Biochemist: The target is the proteinase inhibitor I42 chagasin domain-containing protein from Legionella.

Target sequence: MNILLGCLLMGFSILANASQDLTLNVANNVTSFVVTLAANPTTGYQWSVDQYDKDLLTLTSSQYQRPKTNLIGAGGEMKFTFSVNKGKTYPKSTKMVFSYARSWEKEPVKIQAVVVNFVNP

Starting minibinder sequence: NSYYYLLQQIFFERNKVLSKKAKKDPELRKLLDKYFYNFEKVVENGSKKAADKAIKVLKEIERKGDKEAKESAKALIKILKVKKKQLQ

Co-folded model of the target and the binder:
């Protein structure tokens, strides 16, 4: 009886730290694509790439795009450019994981999974 | 407006300098945690009081820091004063 209640509480704790997956649809004939994540490095936080399929993909660029507004402290966008490695068969999908953290802190404040679907044009 | 874009670039670069130094300097790390805590309230709430508190922490970094930290803190103080005017 108490075991079921304990499992429920641990499950809620795990779910409270999860974020919803983002989905990106790209044509299954592209040589590259961009993952864009909202960022505000004026708060000390930065995105990093934790996991991606390095046999399929190469990270070719990581660029912060400043906001268009004149408001100081406004957030912008982090843009990660991936190329599809030559000679690889496109899977139906691939999953990536990104972390949003301050570089001197142990834990990220946010973990973002991105599912890239390779779809017919 | 190129002036505000230049300020945003300087802001980003100076935050990066201090953040890199904080990896190896526990005293600076504590000051940066306090600075960012207050600056987050400026961003989230438009708080002039939090801007003043963030400036106070930057002045402490300016006083205690090495040459690069002092220069970065001085630049950030000037930019935060501009930000404070944007808050009304």
């Amino acid at each position: 009886m108490n075991i079921l209640l304990g499992c429920l509480l641990m499950g809620f704790s795990i779910l409270a730290n999860a974020s919803q997956d983002l989905t990106l649809n790209v044509a299954n004939n592209v040589t590259s694509f961009v993952v864009t994540l909202a960022a505000n490095p004026t708060t000390g936080y930065q995105w990093s790439v934790d996991q991606y399929d390095k046999d399929l993909l190469t990270l070719t660029s990581s660029q912060y795009q400043r906001p268009k507004t004149n408001l100081i402290g406004a957030g912008g966008e982090m843009k990660f450019t991936f190329s599809v490695n030559k000679g690889k068969t496109y899977p139906k999908s691939t999953k990536m994981v990104f972390s949003y953290a301050r570089s001197w802190e142990k834990e990220p404040v946010k973990i973002q999974a991105v599912v890239v679907n390779f779809v017919n044009p | 407006n190129s002036y505000y874009y230049l300020l945003q670039q300087i802001f980003f670069e100076r935050n990066k300098v201090l953040s890199k130094k904080a990896k190896k300097d526990p005293e600076l790390r504590k000051l940066l945690d306090k600075y960012f805590y207050n600056f987050e309230k400026v961003v989230e709430n438009g708080s002039k009081k939090a801007a003043d508190k963030a400036i106070k922490v930057l002045k402490e970094i300016e006083r205690k820091g090495d040459k690069e930290a002092k220069e970065s803190a001085k630049a950030l103080i000037k930019i935060l004063k501009v930000k404070k005017k944007q808050l009304q």

Structural biologist: All structures and effects here are computed rather than measured, with each effect drawn from a comparison of predicted interfaces.

Biochemist: The first trial is R29M, in the binder's helix 2. What happens?

Structural biologist: R29 lies against the target's W104. The change is predicted to be deleterious, so the starting sequence remains the working design. The variant cannot be placed reliably on the target, leaving the reason uncertain, though arginine may suit the tryptophan ring by offering it a positive charge.

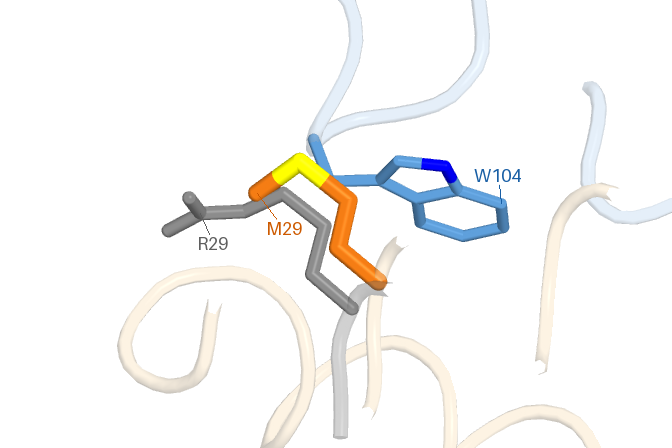
R29M beside the target's W104, with the old side chain gray, the new one orange and target residues blue. Throughout, dashed lines are the polar contacts of just the one model drawn; the description keeps to bonds found in a majority of the models.

Biochemist: What about Y4F+N15S, in helix 1?

Structural biologist: Y4 touches the target's N70, and N15 hydrogen-bonds to the target backbone at T42. The pair is predicted to be neutral and is set aside. F4 still meets N70, while S15 has no consistent partner, and the binder's Y5 and F36 lose some contact too. These interactions seem dispensable in this combination.

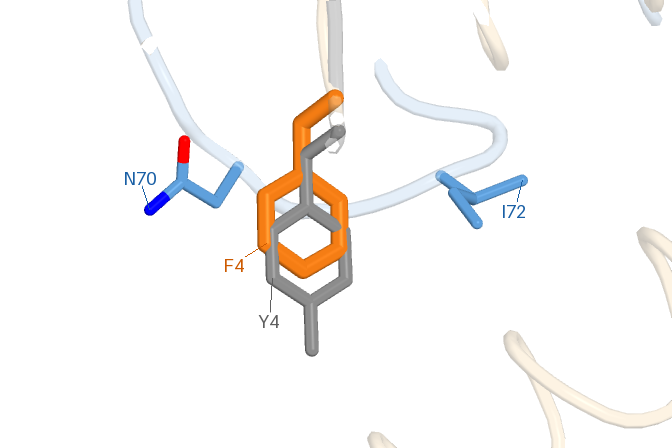
Y4F with the target's N70 and I72.

Biochemist: How does D33S, in helix 2, fare?

Structural biologist: D33 hydrogen-bonds to the target's W104 but sits near its negatively charged E105. The variant scores above the working design and replaces it. Serine hydrogen-bonds to both W104 and E105, so the gain probably comes from turning a repulsion into a favorable polar contact.

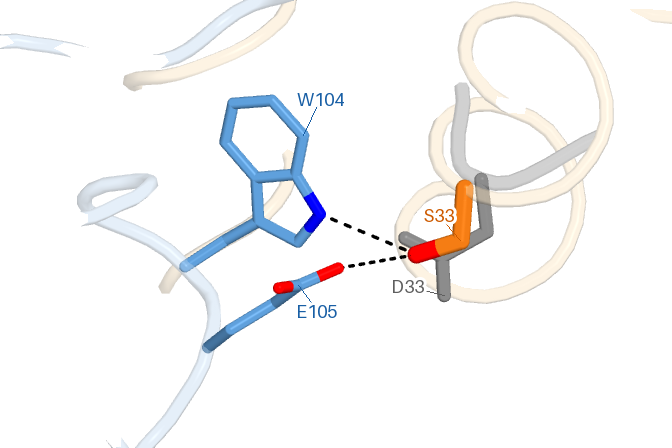
D33S with the target's W104 and E105.

Biochemist: And Y5E+F11L, in helix 1?

Structural biologist: Y5 rests on the target's R66, and F11 on its T42 and I72. The predicted effect is positive, and both changes are carried forward. E5 only grazes R66, L11 keeps T42, and the binder's Y4 now reaches I72. Packing around I72 may have improved, but neither change can be credited alone.

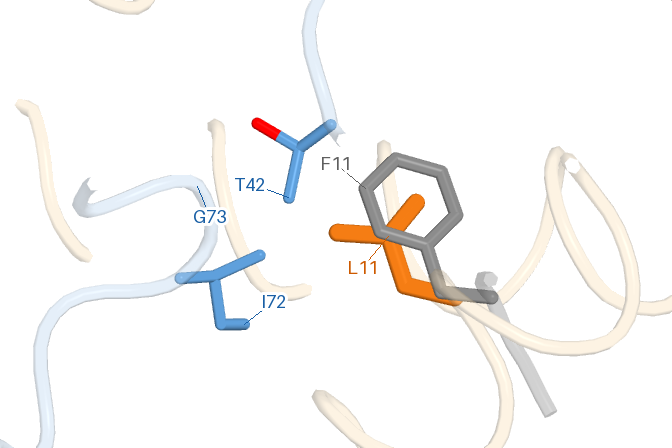
F11L with the target's T42, I72 and G73.

Biochemist: What does Q8Y do in the same helix?

Structural biologist: Q8 hydrogen-bonds to the target backbone at T69. The variant scores about level with the working design, so glutamine stays. Tyrosine meets the target's T42, R66 and P67 and bonds to its backbone at A74, while the binder's I79 loses the target's I72. The gains and losses may cancel.

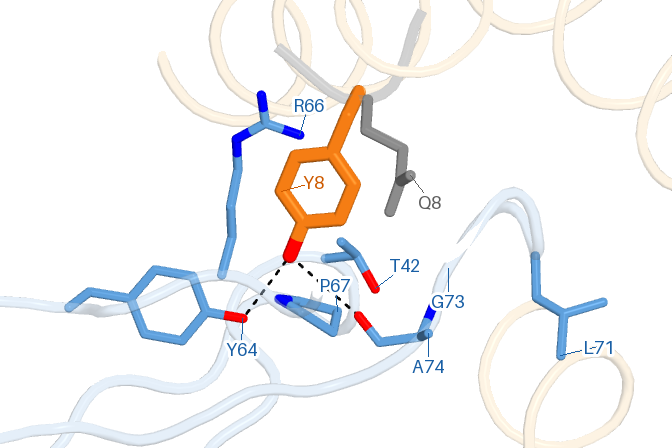
Q8Y amid target residues including T42, R66, P67 and A74.

Biochemist: What comes of Y37K, in helix 2?

Structural biologist: Y37 just brushes the target's R102. The change is predicted to be neutral and is not kept. Lysine makes similarly faint contact, perhaps too faint for the like charges to matter. The binder's F12 also loses the target's Y64, at no apparent cost.

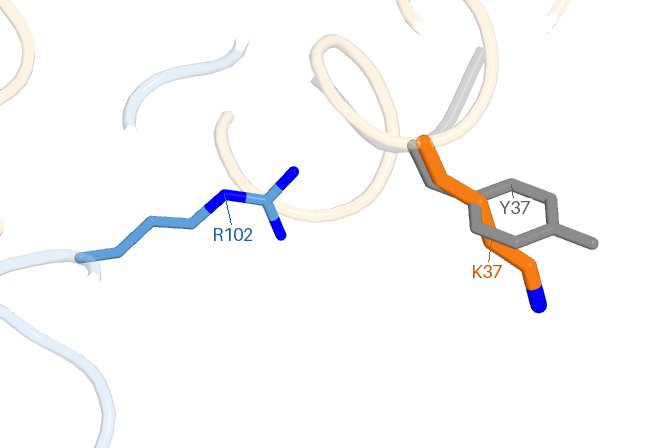
Y37K with the target's R102.

Biochemist: And next door, F36D?

Structural biologist: F36 spreads across the target's T42, T43, G44 and W104. Aspartate is predicted to weaken binding greatly, so phenylalanine stays. No dependable arrangement of the complex emerges, but a small, charged side chain presumably cannot replace a broad nonpolar ring on this surface.

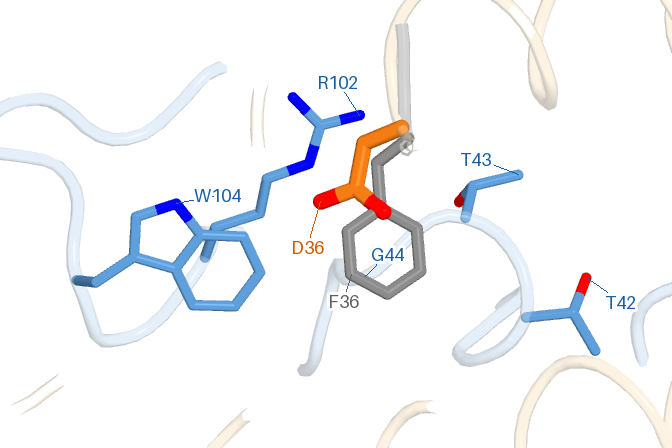
F36D overlaid on the earlier design's pose, with the target's T42, T43, G44, R102 and W104.

Biochemist: How about F12N+K83L, in helices 1 and 4?

Structural biologist: F12 contacts the target's P41, T42, Y64 and R66. K83 lies against the target's I72 and hydrogen-bonds to its backbone. The pair scores far below the working design and is dropped. The binder's placement is too uncertain to read contacts from, and this trial cannot apportion the loss between the changes.

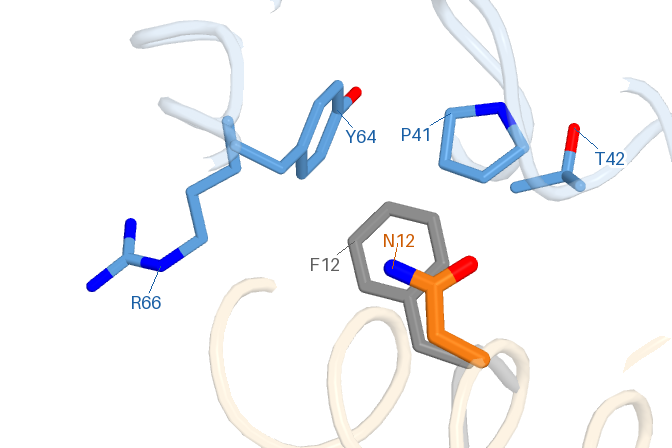
F12N with the target's P41, T42, Y64 and R66.

Biochemist: What happens with L11R, in helix 1?

Structural biologist: L11 sits against the target's T42. The predicted effect is strongly negative, and leucine is retained. There is no trustworthy bound structure to inspect. Since phenylalanine and leucine both fit here, a likely cause is forcing a long, charged side chain into a site that prefers nonpolar ones.

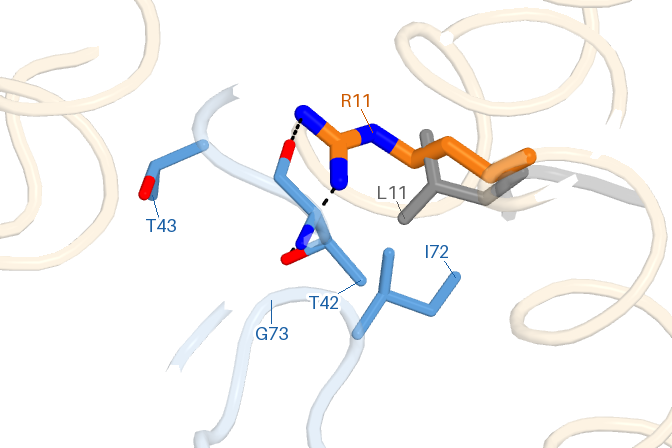
L11R with the target's T42, T43, I72 and G73.

Biochemist: And F39M, in helix 2?

Structural biologist: F39 touches the target's T42 and G73. Methionine is predicted to strengthen binding and joins the working design. It keeps the T42 contact, the binder's V43 also reaches T42, and its Q9 hydrogen-bonds to the target's R66, although binder residues L11 and I79 lose contacts. A flexible nonpolar chain may settle around T42 more easily than a ring.

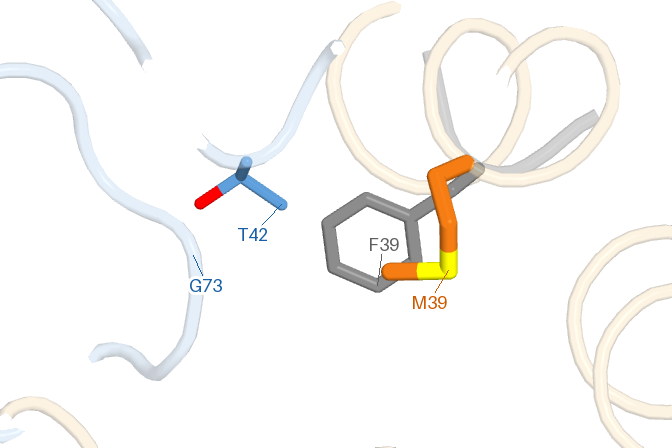
F39M with the target's T42 and G73.

Biochemist: What does F12N do by itself?

Structural biologist: F12 now rests on the target's P41 and Y64. The change is predicted to be beneficial and is kept. N12 retains P41, and the binder's L7 gains the target's I72. The binder's Q8 trades its hydrogen bond at the target's T69 for bonds to T42 and the G73 backbone, while Q9 loses its bond to R66. The smaller residue may let helix 1 seat better. This points to K83L as the trouble in the earlier pair, though the working design has since changed.

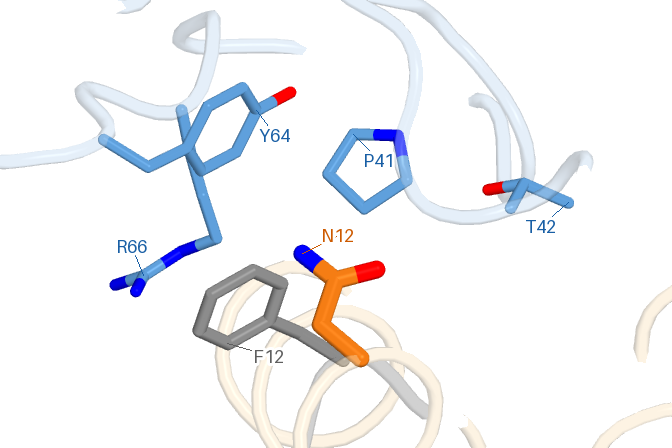
F12N beside the target's P41, T42, Y64 and R66.

Biochemist: How does F36E+E40A, in helix 2, compare?

Structural biologist: F36 covers the target's T42 to G44, R102 and W104, while E40 touches its T43 and forms a salt bridge with R102. The pair is predicted to be highly deleterious and is discarded. E36 takes over the salt bridge but loses T42, and A40 keeps only T43. Losing the ring is a plausible cause, given F36D, but E40A may contribute.

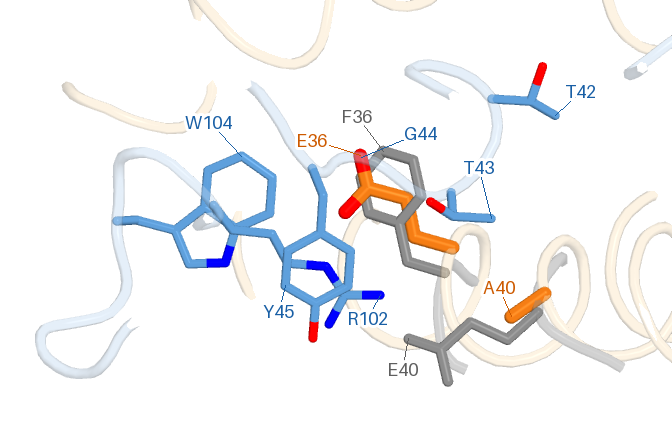
F36E+E40A with target residues including T42, T43, R102 and W104.

Biochemist: What about M39N?

Structural biologist: At this stage M39 only skims the target's T42. Asparagine scores far below it, so methionine stays. N39 touches T42 and hydrogen-bonds to its backbone, but the binder's Q8 swaps its bonds at the target's T42 and G73 back for T69. A polar group here may cost more to bury than its bond repays, and may unsettle its neighbors.

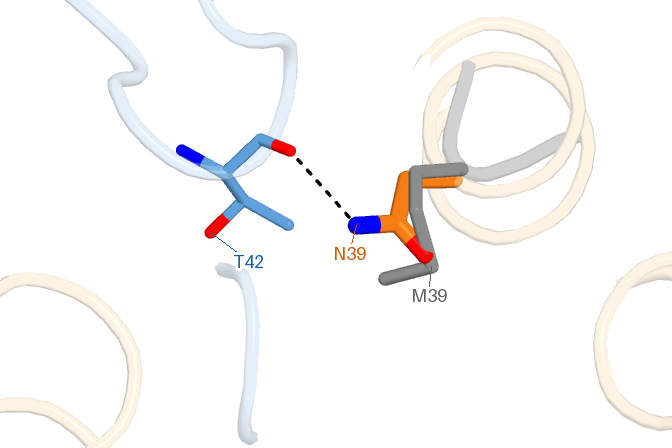
M39N with the target's T42.

Biochemist: And Y37D, also in helix 2?

Structural biologist: Y37 still makes only glancing contact with the target's R102. The predicted effect is positive, and D37 is carried forward. It forms a salt bridge with R102, and the binder's S33 regains a hydrogen bond to the target's E105. That attraction, which lysine could not offer, apparently outweighs D37's closeness to E105 and the loss of bonds from the binder's N15 to the target backbone.

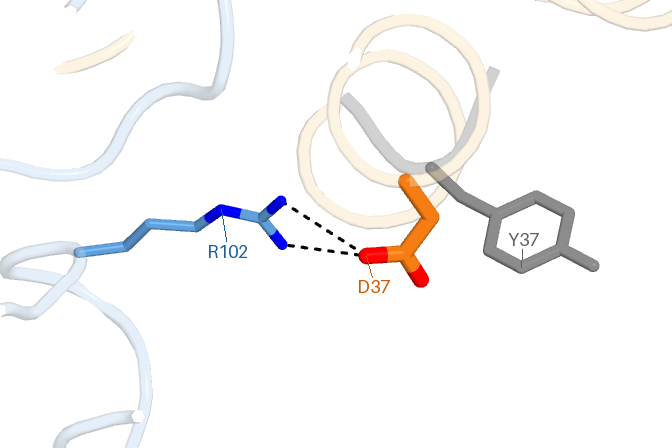
Y37D with the target's R102.

Biochemist: What does L32V do in that helix?

Structural biologist: L32 leans on the target's W104. Predicted binding is essentially unchanged, and leucine stays. Valine still reaches W104, suggesting that a shorter nonpolar side chain suffices, even though the binder's L7, Q8 and L11 give up contacts.

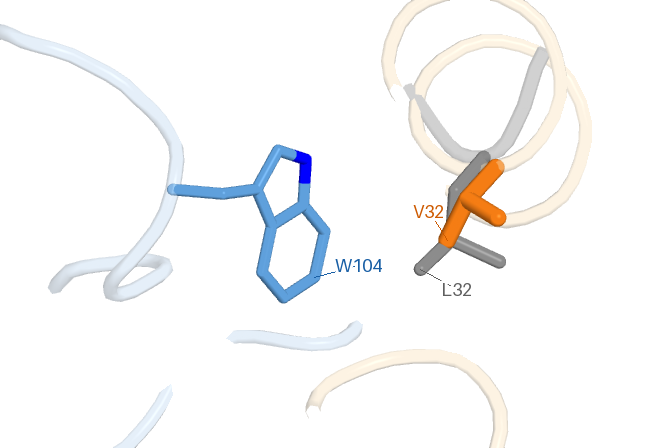
L32V with the target's W104.

Biochemist: How does K23H, in helix 1, fare?

Structural biologist: K23 scarcely reaches the target's S103 and W104. The change is predicted to be neutral and is not adopted. Histidine is equally marginal, so this position probably contributes little with either residue.

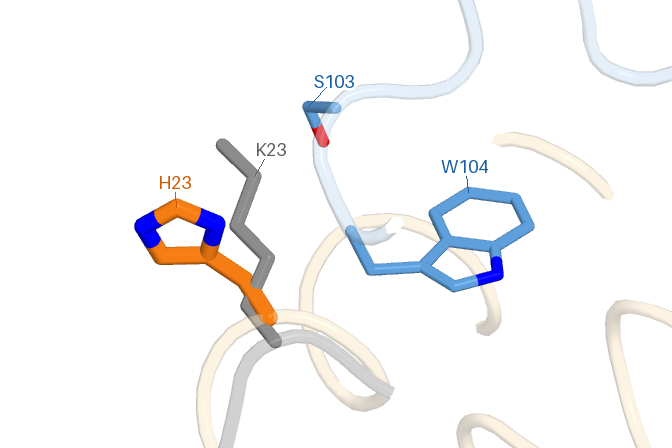
K23H with the target's S103 and W104.

Biochemist: And K83W, in helix 4?

Structural biologist: K83 contacts the target's I72 and hydrogen-bonds to its backbone. The variant scores on a par with the working design, so lysine remains. Tryptophan preserves both interactions and adds the target's T42 and G73, but the binder's L7 and V82 lose I72, perhaps offsetting the gain. Unlike leucine, both lysine and tryptophan can donate a side-chain hydrogen bond, which may be what matters here.

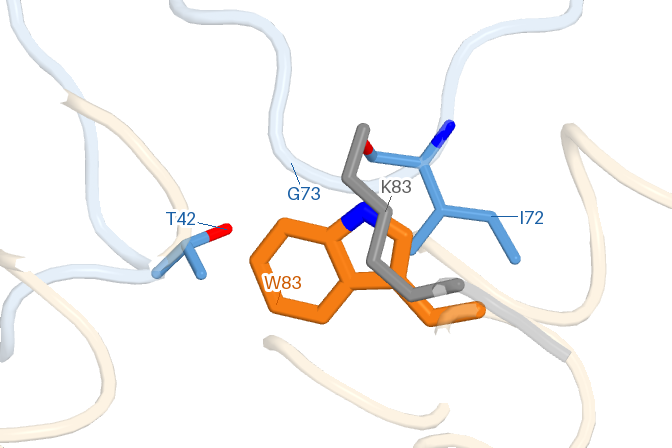
K83W with the target's T42, I72 and G73.

Biochemist: What happens with M39H?

Structural biologist: M39 rests against the target's T42. Histidine is predicted to weaken binding and is not kept. Like asparagine, it touches T42 and bonds to its backbone while the binder's Q8 loses its own bond to T42. The binder's L7 also parts from the target's I72. Again, the position seems to prefer nonpolar packing to an added hydrogen bond.

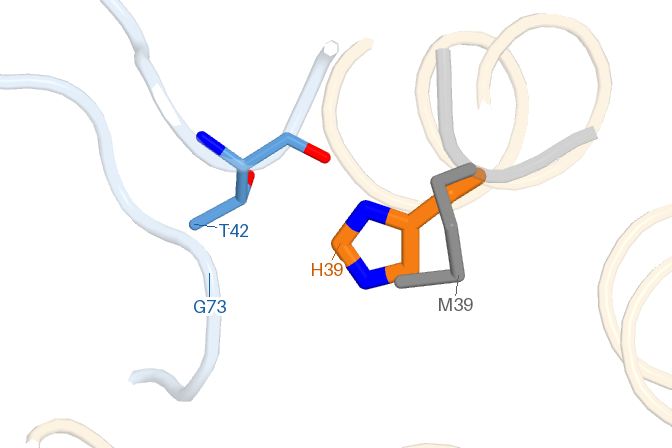
M39H with the target's T42 and G73.

Biochemist: Which design is best overall?

Structural biologist: It carries Y5E+F11L+F12N+D33S+Y37D+F39M, scores far above the start and has a confidently predicted interface.

Its sequence: NSYYELLQQILNERNKVLSKKAKKDPELRKLLSKYFDNMEKVVENGSKKAADKAIKVLKEIERKGDKEAKESAKALIKILKVKKKQLQ

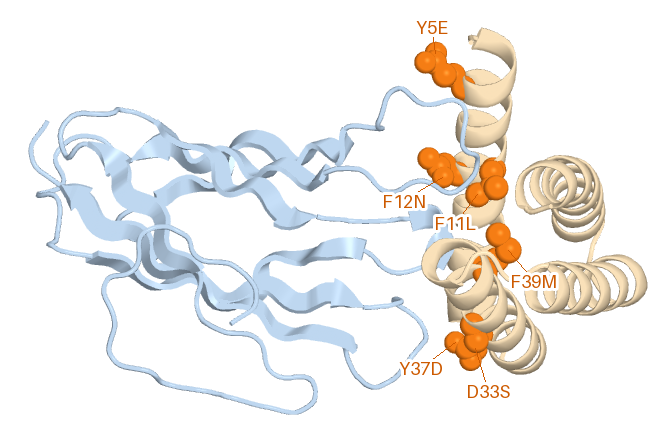
The whole final complex, with the target pale blue, the binder pale orange and side chains that differ from the start as orange spheres.

Biochemist: So what does this target want from a binder?

Structural biologist: The predictions favor nonpolar cover over the target's T42 to G44, supplied by the binder's aromatic F36, flexible M39, L11 and V43. Alongside, the binder's Q8 hydrogen-bonds to the target's T42 and G73 backbone, and asparagine is preferred to phenylalanine at binder position 12.

The target's W104 is surrounded by the binder's S19, A22, R29, L32 and F36, with arginine favored over methionine at 29 and valine tolerated at 32. The target's R102 pairs with acidic side chains at binder positions 37 and 40, whereas position 33, facing its W104 and E105, does better with a small, uncharged hydrogen-bonding residue.

The target's I72 is enclosed by the binder's Y4, L7, I79 and V82, with K83 and Q86 bonding to its backbone. A hydrogen-bond donor at 83 seems worth keeping.

The predictions disfavor arginine at binder position 11, acids at 33 or 36, and polar residues at 39. Extra contacts alone, as with Q8Y or K83W, need not improve predicted binding when others are lost in exchange.